# Editing a minibinder against elongation factor P

The target is elongation factor P from Planctomycetota.

Target sequence: MANMKMRDVKVGEAIMYNNEIWVIFDRHEQTRGNLRTYWQVKLKHLERGNVVEQRFSPDDNVEKIMLNRQEYEYLYKDGDMFVVMDPKTFEQTFVSETLVPEAQRGFMVPNMKLSLLKIEERVVQVELPLVIEVDVIDAPEGARGDTATSVTKLATIETGAEVRVPGHIRKGDKIKIRTEDGEFRGRVGQ

Starting binder sequence: DLAELFAELSEEDREKLLRFIRAFLRRLREMGEDFRRLAEENRENFIRQIREFLERVRRRRRQ

Co-folded model of the target and the binder:
């Protein structure tokens, strides 16, 4: 029920494209002298998370999908379900782990804030914070030798996931990681 | 009643319930008067969530 012009759809909103739901991830306007303006739009697939780039006219008719975001607090995992709490009503909601992108399931840290993305009342995706702070529960000792080839190593964080960190990171450190790909973003407190 | 159901919980299920209760109590401490009013307005929802958790665990044990 949301057919509109592409120009009226904002970054972060969703459209139907090739019978699937895609989120407008980024866009750039292109103008060539006397030629018509077009937009180079990056679309992120809602469920798979892959990004494609597609050209649109600002005048193209698109079907906008009303995607609502609501903040919750993650409590615990119960079987194959993540259990989250509405911080205002204390209502617990069960979301299938499949609604969390597979690469990010290891970053579900208890008490973290997250968002449920909904179409009407149906949860269709979970969004994690861009960066989270996590405890390191295991890390090998730093590399030995004169070369710089061993500047990073694999550490285990409190959820059991492995992340690549600089060699100075030790067991017991709290670190920041980017949830999209697990990239190390610094040590907390330094 | 609720006390008996809580005592019969496994260690894992007890920890799940305690995480919910701790999250509620943490918000009470963090938000002060504004959260107290919100919690009073939603007290029945909080109690209902505990009751529903206990009933769900009980149903699983019967299966």
């Amino acid at each position: 029920m949301a057919n509109m012009k592409m120009r009226d759809v904002k970054v972060g909103e969703a459209i139907m494209y090739n019978n699937e739901i895609w989120v407008i991830f980024d866009r750039h306007e292109q103008t060539r002298g006397n030629l018509r303006t077009y937009w180079q739009v990056k679309l992120k697939h809602l469920e798979r998370g892959n990004v494609v780039e597609q050209r649109f006219s600002p005048d193209d008719n698109v079907e906008k999908i009303m995607l609502n975001r609501q903040e919750y607090e993650y409590l615990y995992k119960d079987g194959d379900m993540f259990v989250v709490m509405d911080p205002k009503t204390f209502e617990q909601t069960f979301v299938s782990e499949t609604l969390v992108p597979e690469a990010q399931r290891g970053f579900m840290v208890p008490n973290m804030k997250l968002s449920l993305l909904k179409i009407e009342e149906r949860v269709v995706q979970v969004e994690l914070p861009l960066v989270i702070e996590v405890d390191v529960i295991d890390a090998p000792e730093g590399a030995r030798g004169d070369t710089a080839t061993s500047v990073t190593k694999l550490a285990t964080i409190e959820t059991g996931a492995e992340v690549r960190v600089p060699g100075h990171i030790r067991k017991g450190d709290k670190i920041k990681i980017r949830t999209e790909d697990g990239e190390f973003r610094g040590r907390v407190g330094q | 009643d609720l006390a008996e159901l809580f005592a019969e919980l496994s260690e894992e299920d007890r920890e799940k319930l305690l995480r919910f209760i701790r999250a509620f109590l943490r918000r009470l401490r963090e938000m002060g008067e504004d959260f107290r009013r919100l919690a009073e307005e939603n007290r029945e929802n909080f109690i209902r969530q505990i009751r529903e958790f206990l009933e769900r665990v009980r149903r699983r044990r019967r299966q």

All structures and outcomes here are computed predictions, untested by experiment.

## Variant 1

Binder helix 3 takes Q49→E, F53→D and R61→A. Q49 lies against target E91 and Q92, hydrogen-bonding to the Q92 backbone. F53 grazes target Y76, and R61 has no steady contact.

The variant scores far below the starting design and has no reliable docked position. Replacing an aromatic ring with an acid may be costly, but the edits cannot be separated.

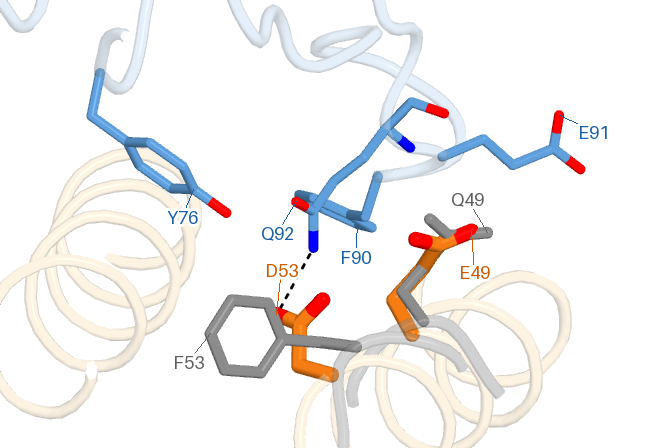
Q49→E and F53→D near target Y76, F90, E91 and Q92, with old side chains gray, new ones orange and target residues blue. Dashes in these pictures mark polar contacts in a single prediction; only those that persist from model to model count as bonds in the text.

## Variant 2

R19→F in helix 2 joins Q49→F and F53→L. R19 rests on target P110 and hydrogen-bonds to the backbone of target L75.

This scores far below the start, with no dependable placement. Phenylalanine side chains cannot hydrogen-bond as the old ones could, which may contribute.

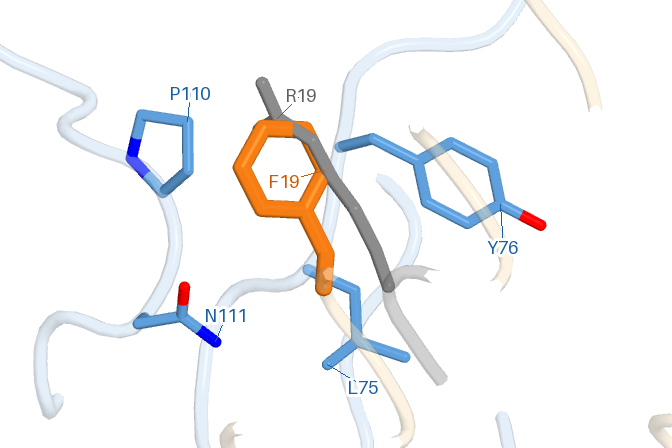
R19→F near target L75, Y76, P110 and N111.

## Variant 3

The edits are F24→Y and R27→K in helix 2. F24 touches target F90, while R27 touches target P87 and hydrogen-bonds to its backbone.

The variant scores about level with the start, which remains the working design. Y24 still meets F90, and K27 trades P87 for F90 and a salt bridge to target E73. These conservative edits seem to swap contacts of similar worth.

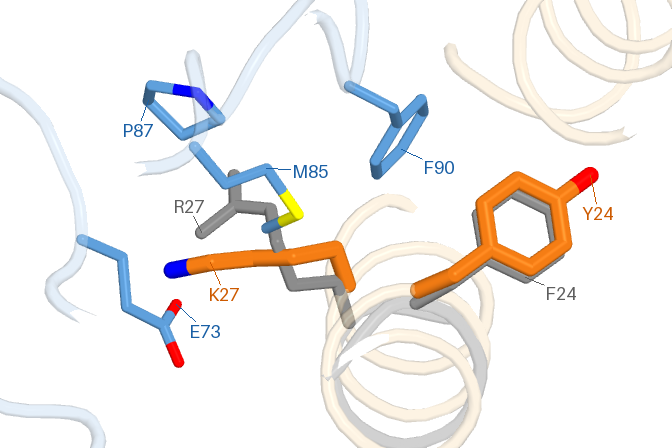
R27→K and F24→Y near target E73, M85, P87 and F90.

## Variant 4

F35→I alters a binder loop and N42→F helix 3. Both old residues touch target F90, and N42 also contacts target T89 and hydrogen-bonds to the backbone of target K88.

The pair scores below the working design, and its docking is uncertain. Losing the loop's ring or the asparagine's hydrogen bond could be responsible.

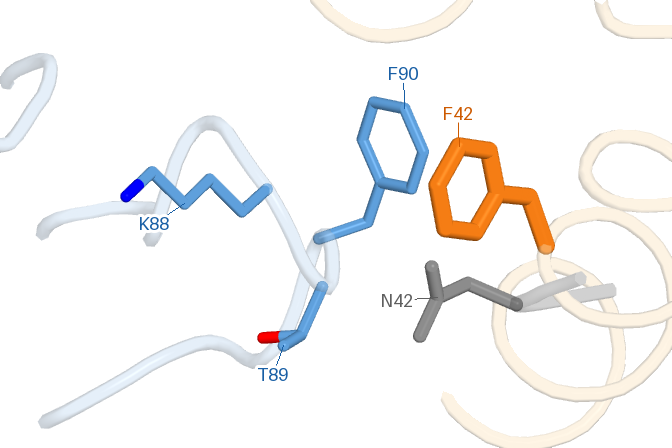
N42→F near target K88, T89 and F90.

## Variant 5

Helix 2 receives R22→I and R27→Q. R22 has no steady contact, and R27 holds target P87.

Scoring far above the start, this becomes the working design. I22 makes no steady contact either, while Q27 lies against target P87 and F90. Binder L38 and N45 gain target F90 and E91 respectively, though binder R19 loses its hydrogen bond and F20 leaves F90. A neutral residue may suit the nonpolar P87–F90 patch, but neither edit is tested alone.

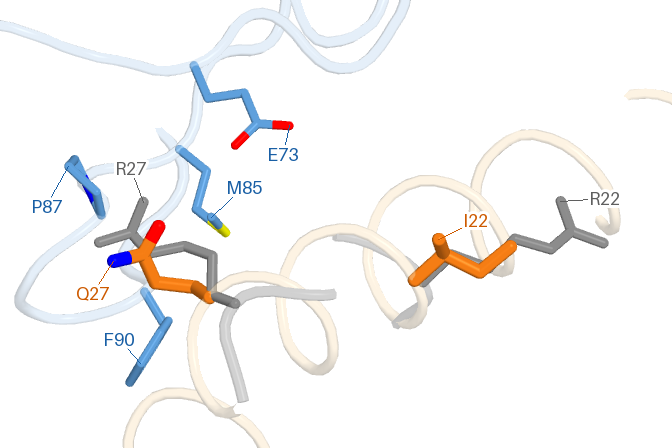
R27→Q and R22→I near target E73, M85, P87 and F90.

## Variant 6

R19→A shortens the residue resting on target P110, and Q27→R restores arginine beside target P87 and F90.

The result scores far below the working design. A19 only brushes target L75 and Y76. R27 keeps both contacts and pairs with target E73, but sits near the positive target K113. Charge repulsion and the lost P110 contact are both plausible costs.

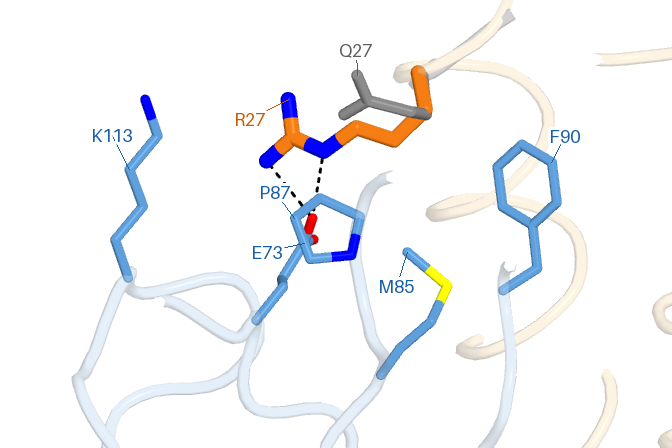
Q27→R near target E73, M85, P87, F90 and K113.

## Variant 7

This variant combines K16→Q in helix 2 with Q49→N and F53→Y. K16 forms a salt bridge with target D78 and, like F53, now packs against target Y76. Q49 hydrogen-bonds to target E91 and the Q92 backbone.

It scores far below the working design, without a trustworthy pose. Glutamine cannot form the salt bridge, and the shorter asparagine may fall short of its partners.

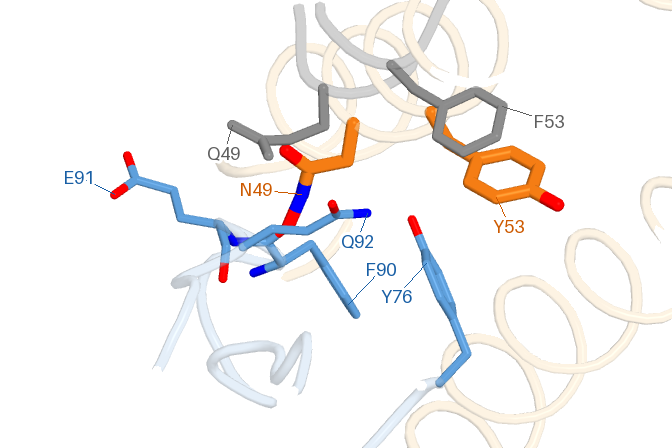
Q49→N and F53→Y near target Y76, F90, E91 and Q92.

## Variant 8

Q27→Y accompanies R48→K and Q49→N in helix 3. Q27 contacts target P87 and F90, R48 forms a salt bridge with target E91, and Q49 touches E91 and Q92.

Together they score far below the working design, and the binder finds no convincing position. Tyrosine may crowd its patch, or the shorter side chains may loosen the hold on E91.

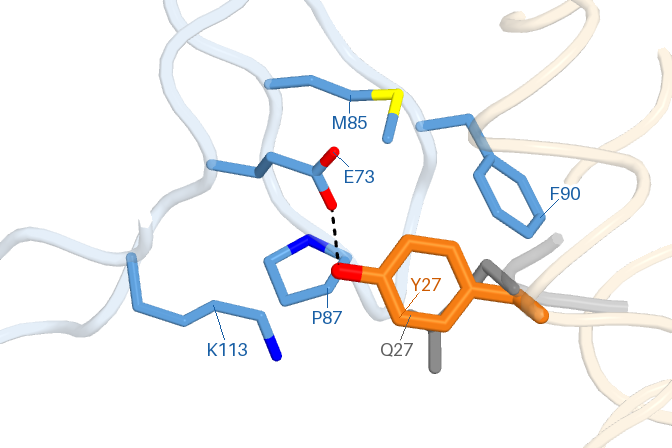
Q27→Y near target E73, M85, P87, F90 and K113.

## Variant 9

The neighboring edits R19→F and F20→L replace the residues touching, respectively, target P110 and target L75, M85 and Q92.

This variant scores far below the working design. F19 keeps P110 and adds a backbone hydrogen bond to target N111, but L20 scarcely reaches its three partners. Leucine probably fills this largely hydrophobic site too poorly.

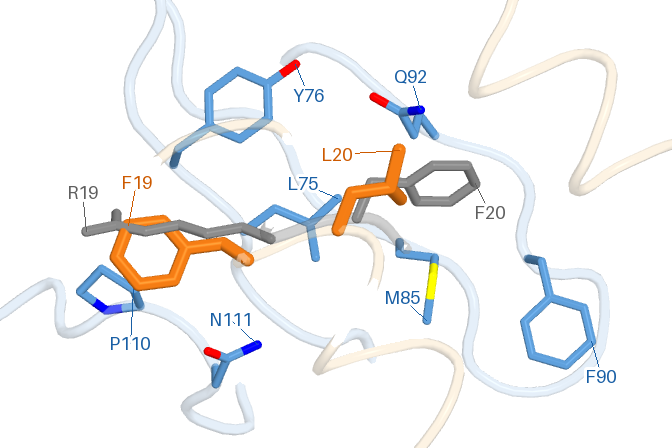
R19→F and F20→L near target L75, Y76, M85, F90, Q92, P110 and N111.

## Variant 10

The edits are R19→H, Q49→E and R59→A. R19 touches target P110, Q49 meets target E91 and Q92, and R59 in helix 3 has no steady contact.

The variant scores above the working design and replaces it. H19 packs against target L75 and P110 and hydrogen-bonds to target N111 through both side chain and backbone. E49 loses the hydrogen bond to E91 but keeps the one to Q92. Binder R56 gains a hydrogen bond to target Y76.

Histidine's polar ring may help by combining packing with hydrogen bonding, though its share is not isolated. Since E49 is tolerated here, variant 1 more likely suffered from its other edits.

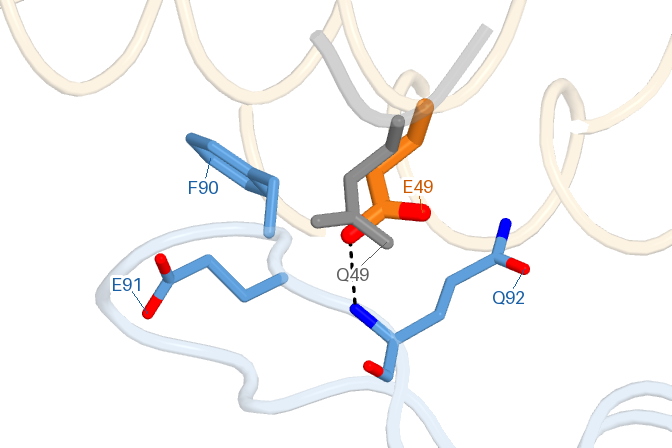
Q49→E near target F90, E91 and Q92.

## Variant 11

L25→A changes a helix 2 residue with no steady target contact. N42→L replaces one that touches target F90 and hydrogen-bonds to the backbone of target K88.

These edits score far below the working design. L42 keeps F90 but loses the hydrogen bond, and binder L38 and N45 stop packing against the target. As in variant 4, position 42 may need its polar tip, although A25 could also weaken the binder's fold.

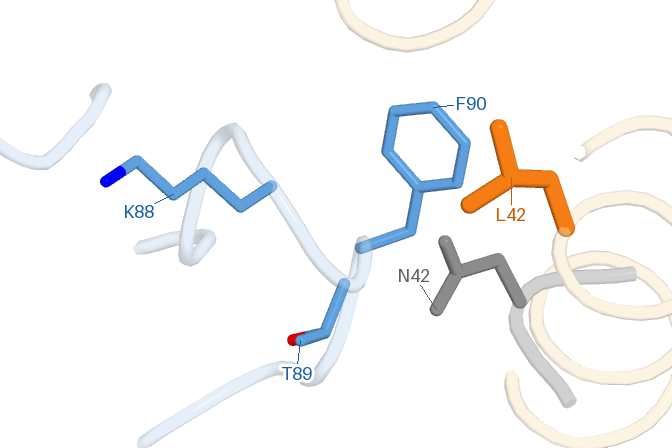
N42→L near target K88, T89 and F90.

## Variant 12

H19→N and E49→R alter two contact sites: H19 meets target L75, P110 and N111, and E49 meets target E91 and Q92.

The variant scores far below the working design and cannot be placed with confidence. Asparagine offers less packing surface, and arginine may be too long, despite a charge that complements E91.

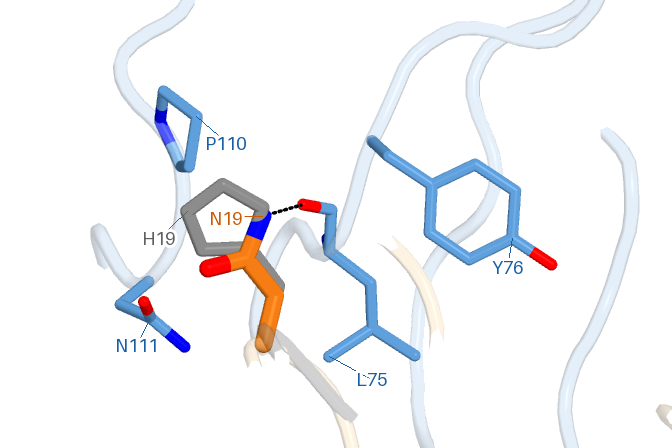
H19→N near target L75, Y76, P110 and N111.

## Variant 13

F20→Q comes with N45→P and E49→A. F20 covers target L75, M85 and Q92. N45, in helix 3, touches target E91 and hydrogen-bonds to the backbone of target T89, while E49 bonds to the Q92 backbone.

The trio scores far below the working design. Q20 hydrogen-bonds to Q92 but leaves M85, both backbone bonds vanish, and binder K16 loses its salt bridge. Lost packing probably matters, and proline may distort the helix.

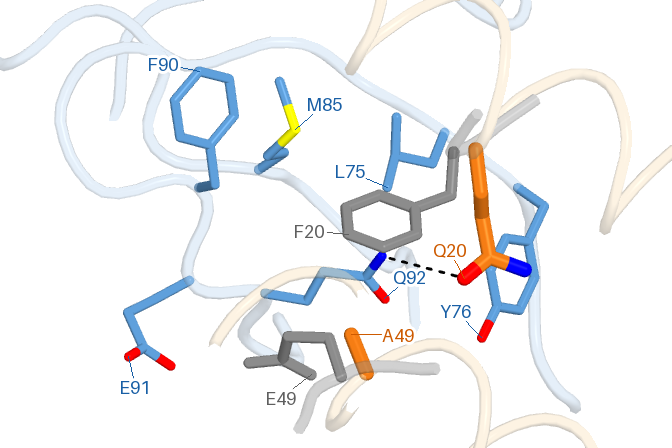
F20→Q and E49→A near target L75, Y76, M85, F90, E91 and Q92.

## Variant 14

I22→H replaces a residue that grazes target N111, and L38→E a loop residue lying against target F90.

This scores far below the working design. H22 likewise only grazes N111, E38 has no steady contact, and binder N42 loses its bond to target K88. A charged side chain is probably a poor neighbor for the F90 ring.

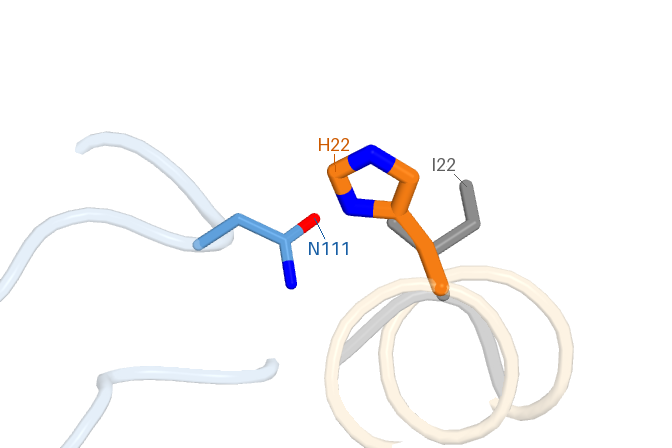
I22→H near target N111.

## Variant 15

K16→D and R48→A change the residues that form salt bridges with target D78 and E91, respectively.

The variant scores far below the working design, which stays. D16 still touches target Y76, but both bridges are gone, as are the backbone bonds to target K88 and T89. These target acids likely favor positive partners.

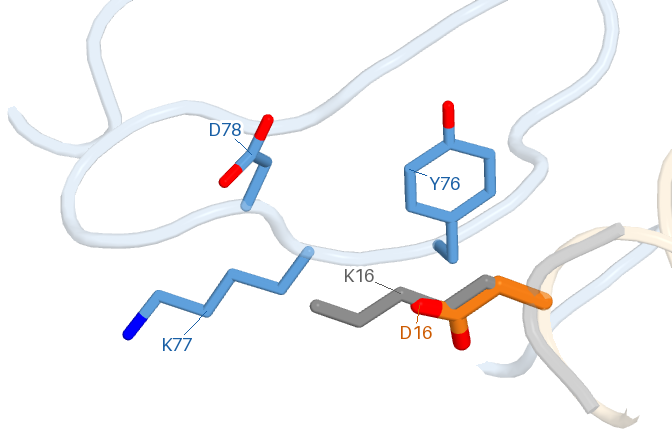
K16→D near target Y76, K77 and D78.

## What the predictions favor

Variant 10 is the best design, scoring far above the start with a confidently predicted interface. It carries R19→H, R22→I, R27→Q, Q49→E and R59→A.

Final binder sequence: DLAELFAELSEEDREKLLHFIIAFLRQLREMGEDFRRLAEENRENFIREIREFLERVRARRRQ

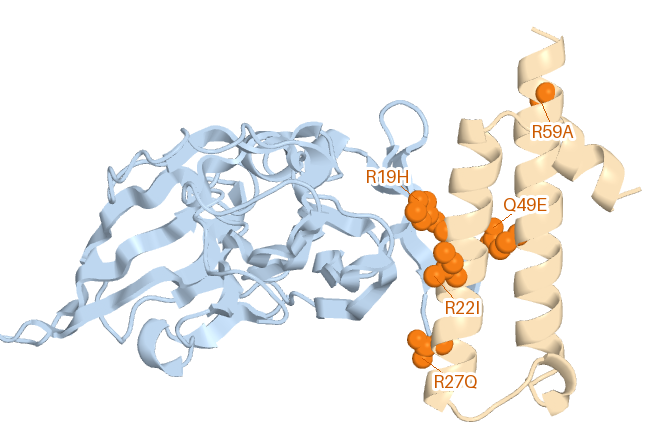
The final complex, with the target pale blue, the binder pale orange and side chains that differ from the start as orange spheres.

Because edits always come in groups, preferences at single positions are inferences. The predictions favor hydrophobic cover at the center: binder F20 over target L75 and M85, an aromatic at binder 24 and leucine at 38 against target F90, and binder F53 against target Y76. Neutral Q27 appears to suit target P87 and F90.

Around this patch, they favor polar side chains of suitable reach. Binder H19 bonds to target N111, while binder N42, N45 and E49 bond to the target backbone at K88, T89 and Q92. Positive residues meet the target's acids: binder K16 and R60 at D78, R26 at E73, and R48 at E91.

The predictions argue against shrinking F20, putting an acid at binder 16, 38 or 53, making 42 hydrophobic, or placing proline within helix 3.